The target was the crAss001_48 related protein from Pseudomonas.

Target sequence: MRSKLADAAAPHPIAGDISHYPPHQQRVLIEYVELGDKLNKLNGFLETDLFKSLSAAEQERMTVQRGAMGDYHGVLADRIAAFGGEA

Starting antibody Fv, numbered sequentially along each chain: VH: QVQLQQSGPGLVKPSGTLSLTCAVSGASILSDSKYSWVRQSPGRGLEWIGGIDFTGNTNYSPSLKSRVTMSVDQPKNQFSLHLTSVTAADTAVYYCARGLNYFDYWGQGTLVTVSS VL: DIQLTQSPSSLSVSVGDRVTITCRASQAISKRLAWYQQKPGKAPKLLLYAASTLHSGVPSRFSGSGSGTDFTLTISSLQPEDFATYYCQHYDFLTFFGGGTKVEIK

The predicted pose of the binder on its target:
Amino acid sequence: MRSKLADAAAPHPIAGDISHYPPHQQRVLIEYVELGDKLNKLNGFLETDLFKSLSAAEQERMTVQRGAMGDYHGVLADRIAAFGGEA
Amino acid sequence: QVQLQQSGPGLVKPSGTLSLTCAVSGASILSDSKYSWVRQSPGRGLEWIGGIDFTGNTNYSPSLKSRVTMSVDQPKNQFSLHLTSVTAADTAVYYCARGLNYFDYWGQGTLVTVSS
Amino acid sequence: DIQLTQSPSSLSVSVGDRVTITCRASQAISKRLAWYQQKPGKAPKLLLYAASTLHSGVPSRFSGSGSGTDFTLTISSLQPEDFATYYCQHYDFLTFFGGGTKVEIK
Repeated sequence: MRSKLADAAAPHPIAGDISHYPPHQQRVLIEYVELGDKLNKLNGFLETDLFKSLSAAEQERMTVQRGAMGDYHGVLADRIAAFGGEA
Repeated sequence: QVQLQQSGPGLVKPSGTLSLTCAVSGASILSDSKYSWVRQSPGRGLEWIGGIDFTGNTNYSPSLKSRVTMSVDQPKNQFSLHLTSVTAADTAVYYCARGLNYFDYWGQGTLVTVSS
Repeated sequence: DIQLTQSPSSLSVSVGDRVTITCRASQAISKRLAWYQQKPGKAPKLLLYAASTLHSGVPSRFSGSGSGTDFTLTISSLQPEDFATYYCQHYDFLTFFGGGTKVEIK
């Protein structure tokens, strides 16, 4: 089961040991995890009857929002993959 | 370079547990990626089973979630798949794979046959 | 759930042909799509990610395009080593694969 939405203001609980990365890389890892949690919740909402009852314009806006968040999440993943140097 | 080496039995009895292990060299499992199991059968094609990411969180395919567990043996740098209550529908080639979103490293594959 | 539909399921072609394979998603997925090549008895091999970005070491005759729901893998001039099955994969939190397209010798 996917985790529920965490409080966005709280430090994200990272179970793995990321302390050996420089601080800016730690921030990328944390942002990736936090954005992933938000994406998971949005994906769940987009499947609900409540979402489908919203105006067509709002459904379109939220779908565009999901796309933007997904693209950003994918870029963060690419940056993480590059931490050890060029691919 | 990252390499994934699979091990585990290729024959499992119906209602038993399928267990496979993937040894990883060239990278630490809980550092900055995701390690997954993917299976392939003639009837289902490629199917993602689940993964463990660098935070230690697991996520599983919704269709298999009730029967799947994955774990990491950090000292050995290995991760494992356990799939319970298997039937003939679980006969497949099983791969371990590495990648956060898409898989750029794969194990060699293990054919697991579920048969009496 | 997002379903991926690949077409055609198979095609017969000759060396030197331009090959085009399509993948259609049931919902818009922006550019979050990867392509793989698989030869019999081997694991899949990553070709492209982000719809059009060539993975390291992949020959430039492979290219990808698309955004949203409709995606294309193109092989500009097929080589003998390109006879294989090709898969698309949608990725975000969960991962889904297309059914595959077998490219075989005519």

All structures and effects on binding described here were computed predictions, not laboratory measurements.

## Trial 1: light-chain K31N

Light-chain K31, in CDR-L1, had no stable contact with the target. For the K31N variant, the predicted binding affinity held about steady. The pose shifted, but the asparagine did not engage the target either, which probably explained why losing the charge mattered little. The starting design remained the current lead.

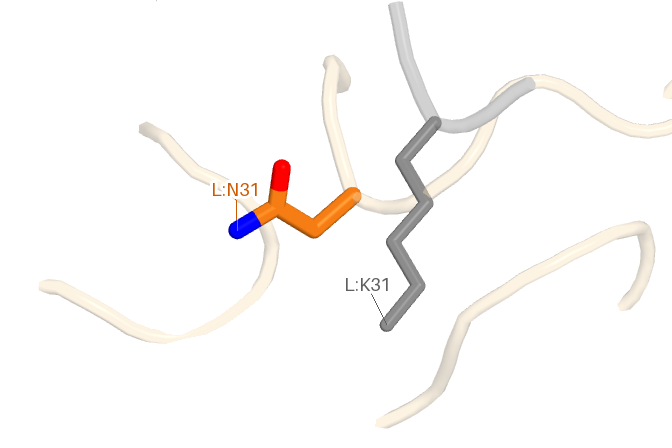
Light-chain K31N, with the old side chain gray and the new one orange; target residues, blue in other close-ups, were too distant to draw. The close-ups each come from a single predicted structure, whose polar contacts are dashed; the text follows the consensus of the predictions, so the two can differ.

## Trial 2: heavy-chain S31V/L100F

Heavy-chain S31, in CDR-H1, grazed target I18 and Y21, while L100, in CDR-H3, lay against target Y32, A77 and I80. For the S31V/L100F variant, modelled affinity stayed about level with the current lead.

In a shifted pose, the valine met target D17 and formed a backbone hydrogen bond with it, and the phenylalanine rested on target L29. Hydrogen bonds to target N40 and A77 appeared elsewhere, but one to Y21 and a salt bridge to R66 disappeared. Gains and losses may have cancelled, and the pair was not kept.

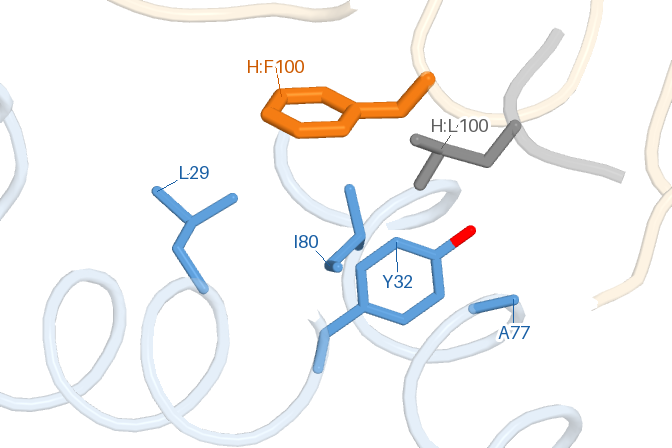
Heavy-chain L100F with target L29, Y32, A77 and I80.

## Trial 3: heavy-chain G56L/L100F

Heavy-chain L100F was paired this time with a mutation of G56, a CDR-H2 residue that only brushed target A15. The G56L/L100F variant's affinity was predicted to stay roughly level with the current lead.

The new leucine reached target L5 and A15, and the phenylalanine kept the contacts with target Y32, A77 and I80 while adding A81. The extra nonpolar contact brought no clear benefit, for no evident reason. Neither mutation was retained.

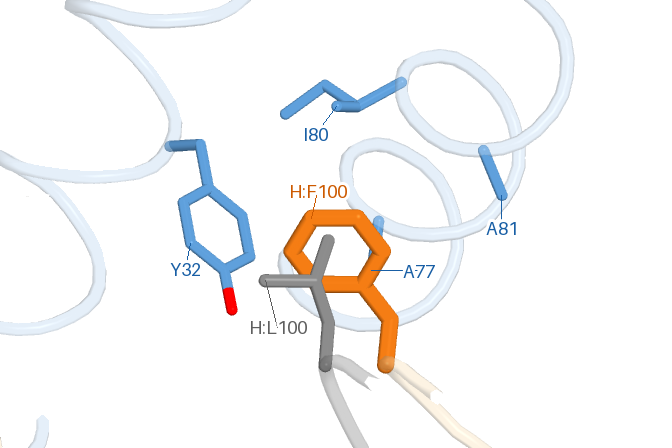
Heavy-chain L100F with target Y32, A77, I80 and A81.

## Trial 4: heavy-chain D32F

Heavy-chain D32, in CDR-H1, leaned on target Y21 and hydrogen-bonded to it. Relative to the current lead, D32F greatly strengthened the predicted association with the target.

The ring settled among target I18, Y21, L29 and I80. The pose moved, drawing heavy-chain F54 and T55 off target V33 and bringing light-chain F93 onto target G36. This largely hydrophobic patch probably suited an aromatic ring much better than a carboxylate, which is costly to strip of water. D32F was carried forward.

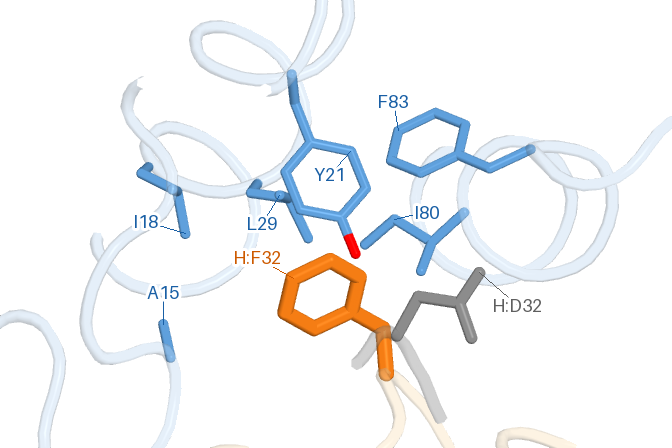
Heavy-chain D32F with target A15, I18, Y21, L29, I80 and F83.

## Trial 5: heavy-chain F54V

Heavy-chain F54, in CDR-H2, now sat against target I14, L29, Y32 and I80. For the F54V variant, the computed binding affinity declined. Valine made only glancing contacts, and heavy-chain F32 left target Y21 while picking up Y32 and V33. Although hydrophobic, valine was probably too short to fill the ring's place. Heavy-chain F54 stayed.

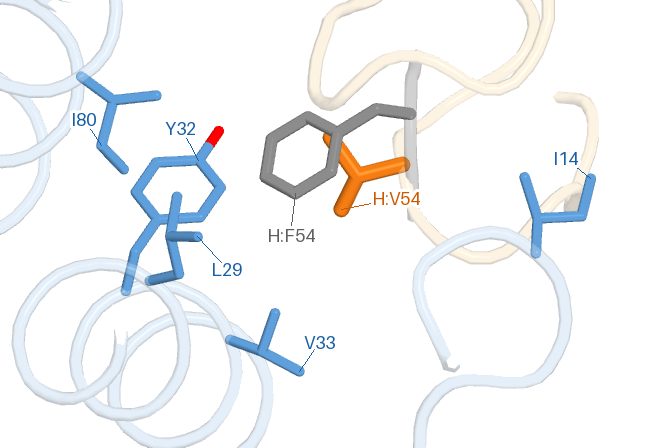
Heavy-chain F54V with target I14, L29, Y32, V33 and I80.

## Trial 6: light-chain D92N

Light-chain D92, in CDR-L3, formed a salt bridge with target R66. For the D92N variant, predicted affinity rose relative to the current lead.

The asparagine hydrogen-bonded to target D71 and the G67 backbone and lay against G70. As the pose shifted, heavy-chain F32 reached target F83 and the heavy-chain T58 backbone bonded to target N40, although light-chain R32 lost its salt bridge to target D71. An amide can donate hydrogen bonds where a carboxylate would be repelled, which likely favored it beside this acidic residue. D92N joined heavy-chain D32F in the current lead.

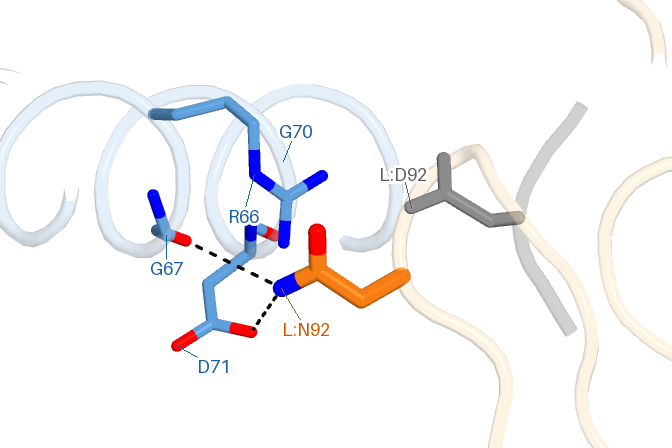
Light-chain D92N with target R66, G67, G70 and D71.

## Trial 7: heavy-chain F32G

Heavy-chain F32 was in contact with target Y21, L29, I80 and F83. The F32G variant's expected affinity sank below that of the current lead. Glycine scarcely reached target Y21 and I80. Removing the side chain presumably left the hydrophobic patch uncovered, and new CDR-H2 contacts with target Y32 and V33 did not compensate. The mutation was dropped.

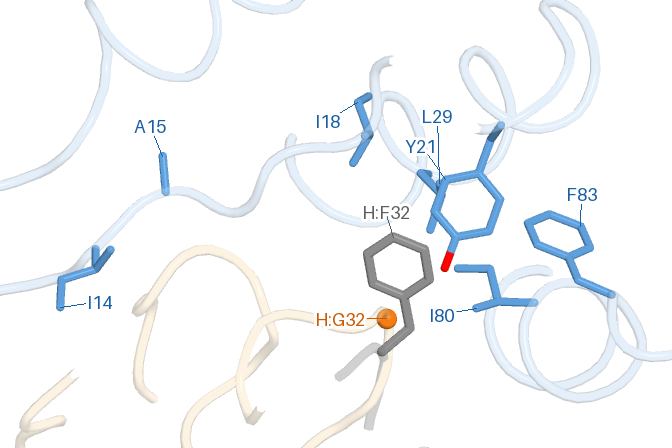
Heavy-chain F32G with target residues including Y21, L29, I80 and F83.

## Trial 8: heavy-chain N101K

Heavy-chain N101, in CDR-H3, hydrogen-bonded to target D78 and the G74 backbone. Relative to the current lead, N101K weakened the modelled association.

Lysine formed a salt bridge with target D78 and touched G74, but without the backbone hydrogen bond. Heavy-chain F32 and L100 also lost contact with target L29 and I80, respectively. A complementary charge apparently could not replace the fit of the short amide, so the asparagine was kept.

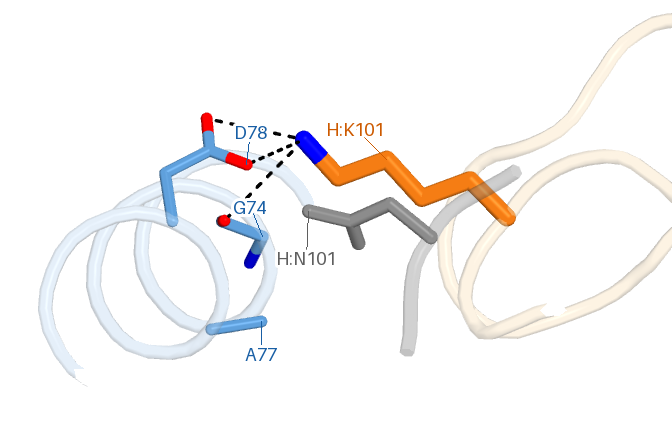
Heavy-chain N101K with target G74, A77 and D78.

## Trial 9: light-chain N92T/F93Y

In CDR-L3, light-chain N92 engaged target G67, G70 and D71, and its neighbor F93 nestled against target G36, L39, N40 and H73. For the N92T/F93Y variant, the predicted binding affinity declined sharply.

Threonine only skimmed target G70 and D71. Tyrosine kept target L39 but otherwise turned to G70 and R66, hydrogen-bonding to the latter. Either the lost amide bonds or the relocated ring could have been responsible, and the trial did not separate them. Both mutations were discarded.

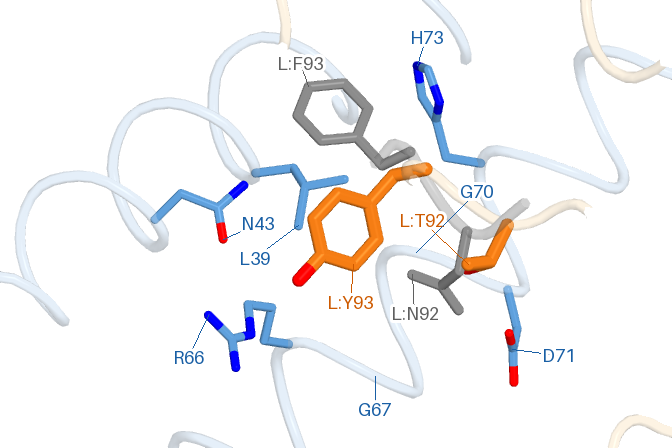
Light-chain N92T/F93Y with target L39, N43, R66, G67, G70, D71 and H73.

## Trial 10: heavy-chain N59S

Heavy-chain N59, in CDR-H2, made only marginal contact with target N40. For the N59S variant, computed affinity fell relative to the current lead. Serine made the same faint contact and no other contact changed, so the interface offered no explanation. The mutation was not kept.

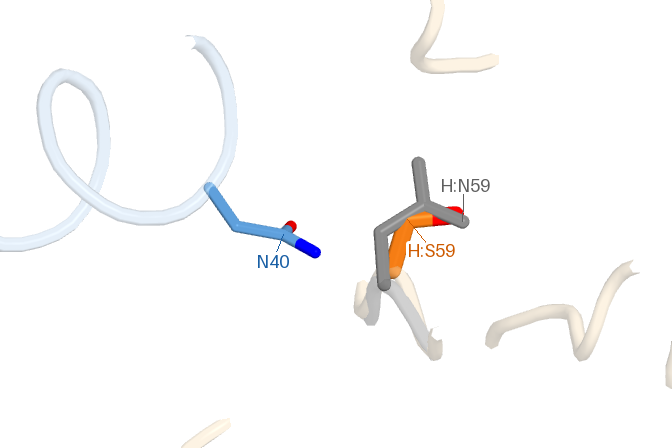
Heavy-chain N59S with target N40.

## Trial 11: heavy-chain F32R/F54M

Heavy-chain F32 and F54 shared target L29 and I80, with the first also touching target Y21 and F83 and the second target Y32. The F32R/F54M variant's affinity was predicted to sink below that of the current lead.

In an altered pose, arginine lay along target Y21, I80 and F83 and hydrogen-bonded to the I80 and A81 backbones. Methionine held only target Y32, and neither residue reached L29. Thinner hydrophobic coverage was a plausible cause, though it could not be assigned to one mutation. Both rings were retained.

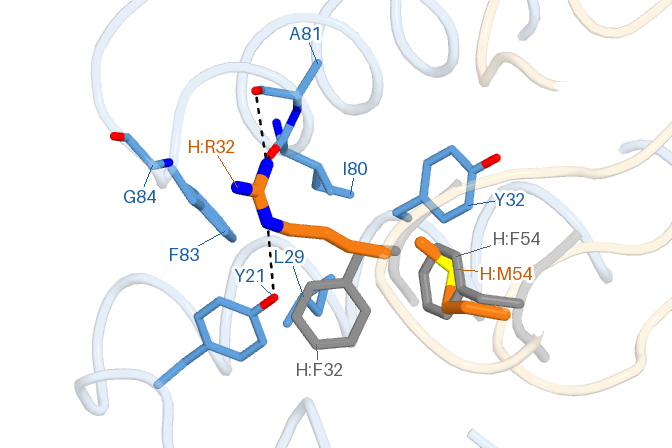
Heavy-chain F32R/F54M with target Y21, L29, Y32, I80, A81, F83 and G84.

## Trial 12: heavy-chain F54L/Y102N

Heavy-chain F54 rested on target L29, Y32 and I80, whereas heavy-chain Y102, in CDR-H3, by now only grazed target D78. Relative to the current lead, F54L/Y102N weakened the predicted association.

Leucine contacted target I14 instead of the ring's partners, and the asparagine had no lasting contact. The result agreed with trial 5 in suggesting a preference for a ring at heavy-chain position 54, but Y102N may also have contributed. The pair was dropped.

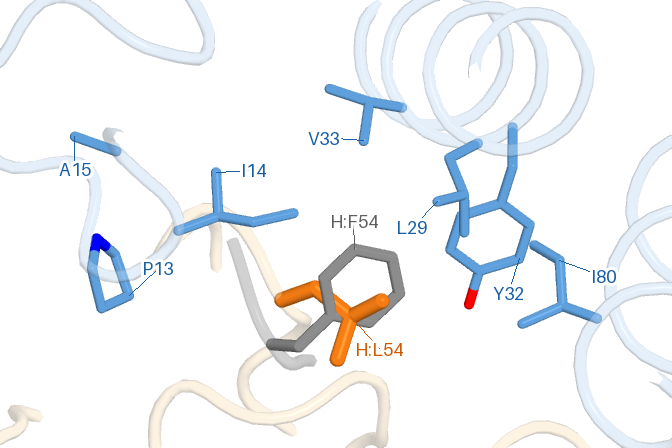
Heavy-chain F54L with target residues including I14, L29, Y32 and I80.

## Trial 13: light-chain N92K

Light-chain N92 hydrogen-bonded to both target D71 and the G67 backbone. For the N92K variant, the modelled binding affinity declined.

Lysine formed a salt bridge with target D71 but gave up G67 and G70. The pose changed, and heavy-chain F32 came away from target I80 and F83. As in trial 8, the long charged side chain seemed to fit less well than a compact amide. The current lead was unchanged.

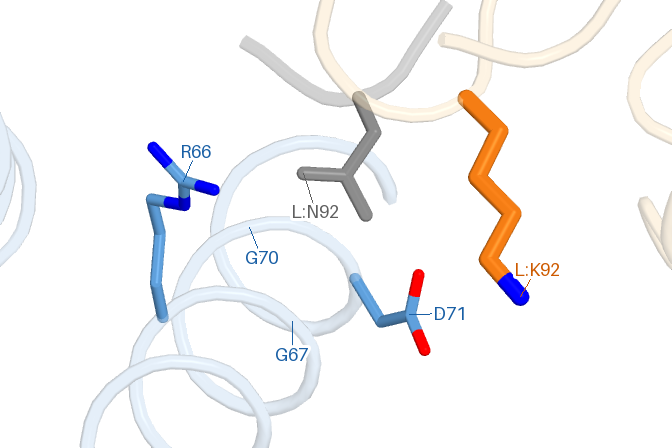
Light-chain N92K with target R66, G67, G70 and D71.

## Trial 14: heavy-chain N101H

Heavy-chain N101 bridged the target's G74 backbone and D78. For the N101H variant, expected affinity fell relative to the current lead.

Histidine preserved hydrogen bonds to both partners, yet the pose shifted. Heavy-chain L100 lost target I80 and A81, and heavy-chain N57 exchanged target N40 for H12. The bulkier ring may have kept its local bonds at the expense of neighboring packing. It was not adopted.

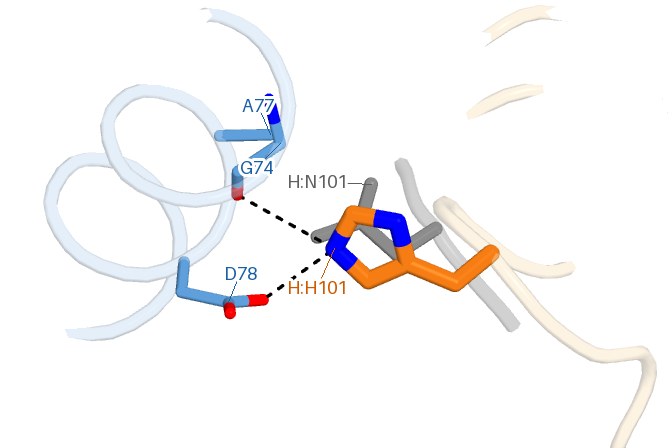
Heavy-chain N101H with target G74, A77 and D78.

## Trial 15: heavy-chain N101L

Heavy-chain N101, with its bonds to target G74 and D78, was next replaced by a nonpolar residue of similar size. The N101L variant's predicted affinity sank far below that of the current lead.

Leucine touched target A77 and made neither hydrogen bond. In the shifted pose, heavy-chain F32 lost target I80 and F83, and heavy-chain F54 lost target L29. Unlike lysine or histidine, leucine offered target D78 no polar partner, which may explain the larger penalty. The asparagine stayed.

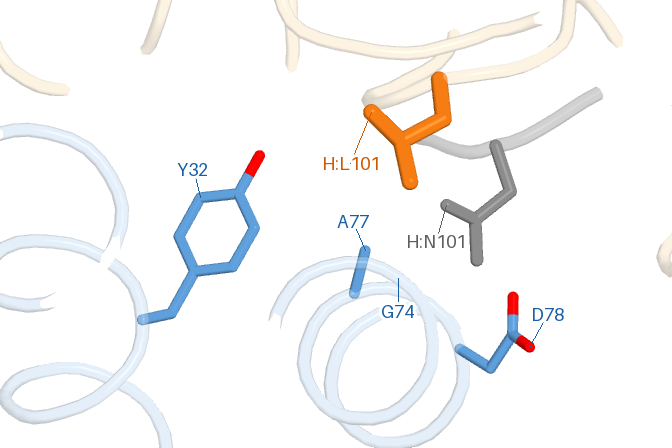
Heavy-chain N101L with target Y32, G74, A77 and D78.

## Trial 16: heavy-chain N59G

Heavy-chain N59, just within reach of target N40, had its side chain removed. Relative to the current lead, N59G greatly weakened the computed association. Glycine made no stable contact, but so small a change hardly explained the result. Together with N59S, it suggested that the asparagine might support the shape of CDR-H2, which glycine could loosen further than serine. The mutation was discarded.

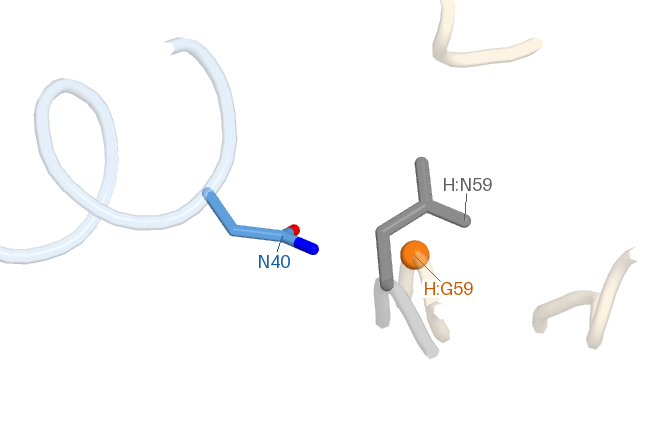
Heavy-chain N59G with target N40.

## Trial 17: heavy-chain N57M/L100F

Heavy-chain N57, in CDR-H2, hydrogen-bonded to target N40, and heavy-chain L100 lay against target A77, I80 and A81. For the N57M/L100F variant, the predicted binding affinity improved.

Methionine traded the hydrogen bond for contact with target G36. Phenylalanine kept the leucine's partners and added target Y32, which also gained packing and a hydrogen bond from heavy-chain D53. Fuller coverage of the helical surface probably helped. Neither mutation was tried alone, and L100F had appeared in neutral pairs on the starting design, so the credit could not be divided. Both were carried forward.

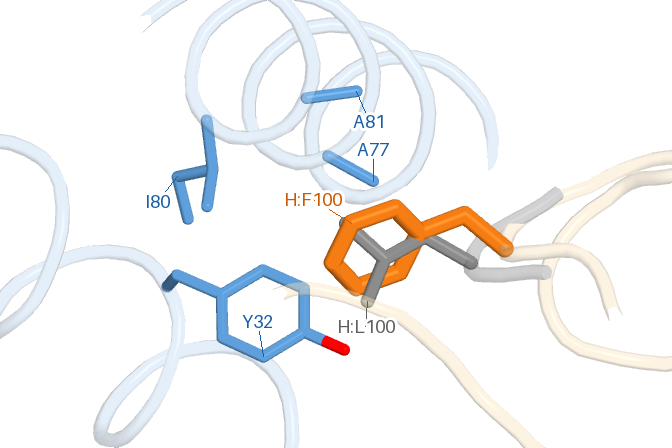
Heavy-chain L100F with target Y32, A77, I80 and A81.

## Trial 18: light-chain F93I

Light-chain F93 fitted against target G36, L39, N40 and H73. For the F93I variant, modelled affinity fell steeply relative to the current lead.

Isoleucine retained only target L39. Elsewhere, heavy-chain T58 and light-chain R32 lost hydrogen bonds to target N40 and G74, respectively, although other polar contacts formed. The branched side chain probably could not span the site as the flat ring had. The mutation was not kept.

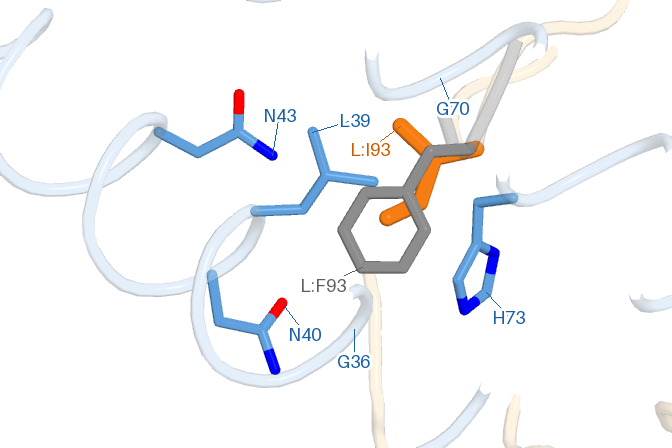
Light-chain F93I with target G36, L39, N40, N43, G70 and H73.

## The final design

The best design came from trial 17 and combined heavy-chain D32F/N57M/L100F with light-chain D92N. It was predicted to bind far better than the starting design, with a confidently modelled interface.

Final sequence: VH: QVQLQQSGPGLVKPSGTLSLTCAVSGASILSFSKYSWVRQSPGRGLEWIGGIDFTGMTNYSPSLKSRVTMSVDQPKNQFSLHLTSVTAADTAVYYCARGFNYFDYWGQGTLVTVSS VL: DIQLTQSPSSLSVSVGDRVTITCRASQAISKRLAWYQQKPGKAPKLLLYAASTLHSGVPSRFSGSGSGTDFTLTISSLQPEDFATYYCQHYNFLTFFGGGTKVEIK

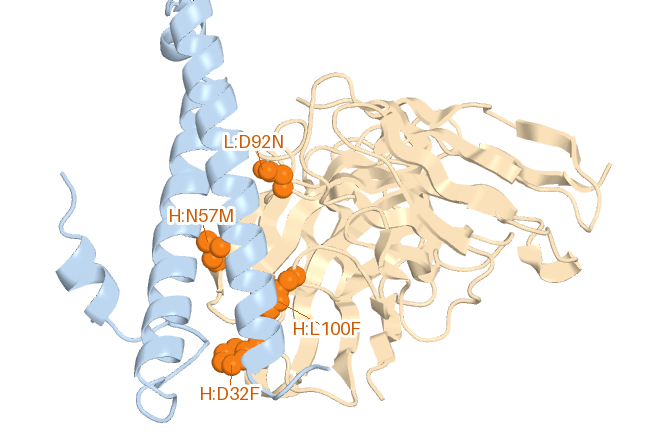
The whole final complex, with the target pale blue, the binder pale orange and the side chains that differ from the start as orange spheres.

## What the predictions favored

The predictions favored aromatic coverage of the target's hydrophobic surface around Y21, L29, Y32, I80 and F83. Heavy-chain F32, F54 and F100 supplied it, and all met target I80. The evidence was strongest for F32 and good for F54, while F100 improved the design only in a pair with heavy-chain M57. Light-chain F93 provided another important ring, against target G36, L39, N40 and H73.

Beside the target's acidic residues, the preference was for compact, neutral amides that bonded to both a carboxylate and the nearby backbone. Light-chain N92 did this at target D71 and G67, and heavy-chain N101 at target D78 and G74. Asparagine was also favored at heavy-chain position 59, despite its slight contact.

The predictions argued against replacing the interface rings with smaller or aliphatic side chains, trimming heavy-chain N59, or putting a bulky or nonpolar residue at heavy-chain position 101. They also disfavored exchanging light-chain N92 or heavy-chain N101 for lysine, even though each exchange created a salt bridge.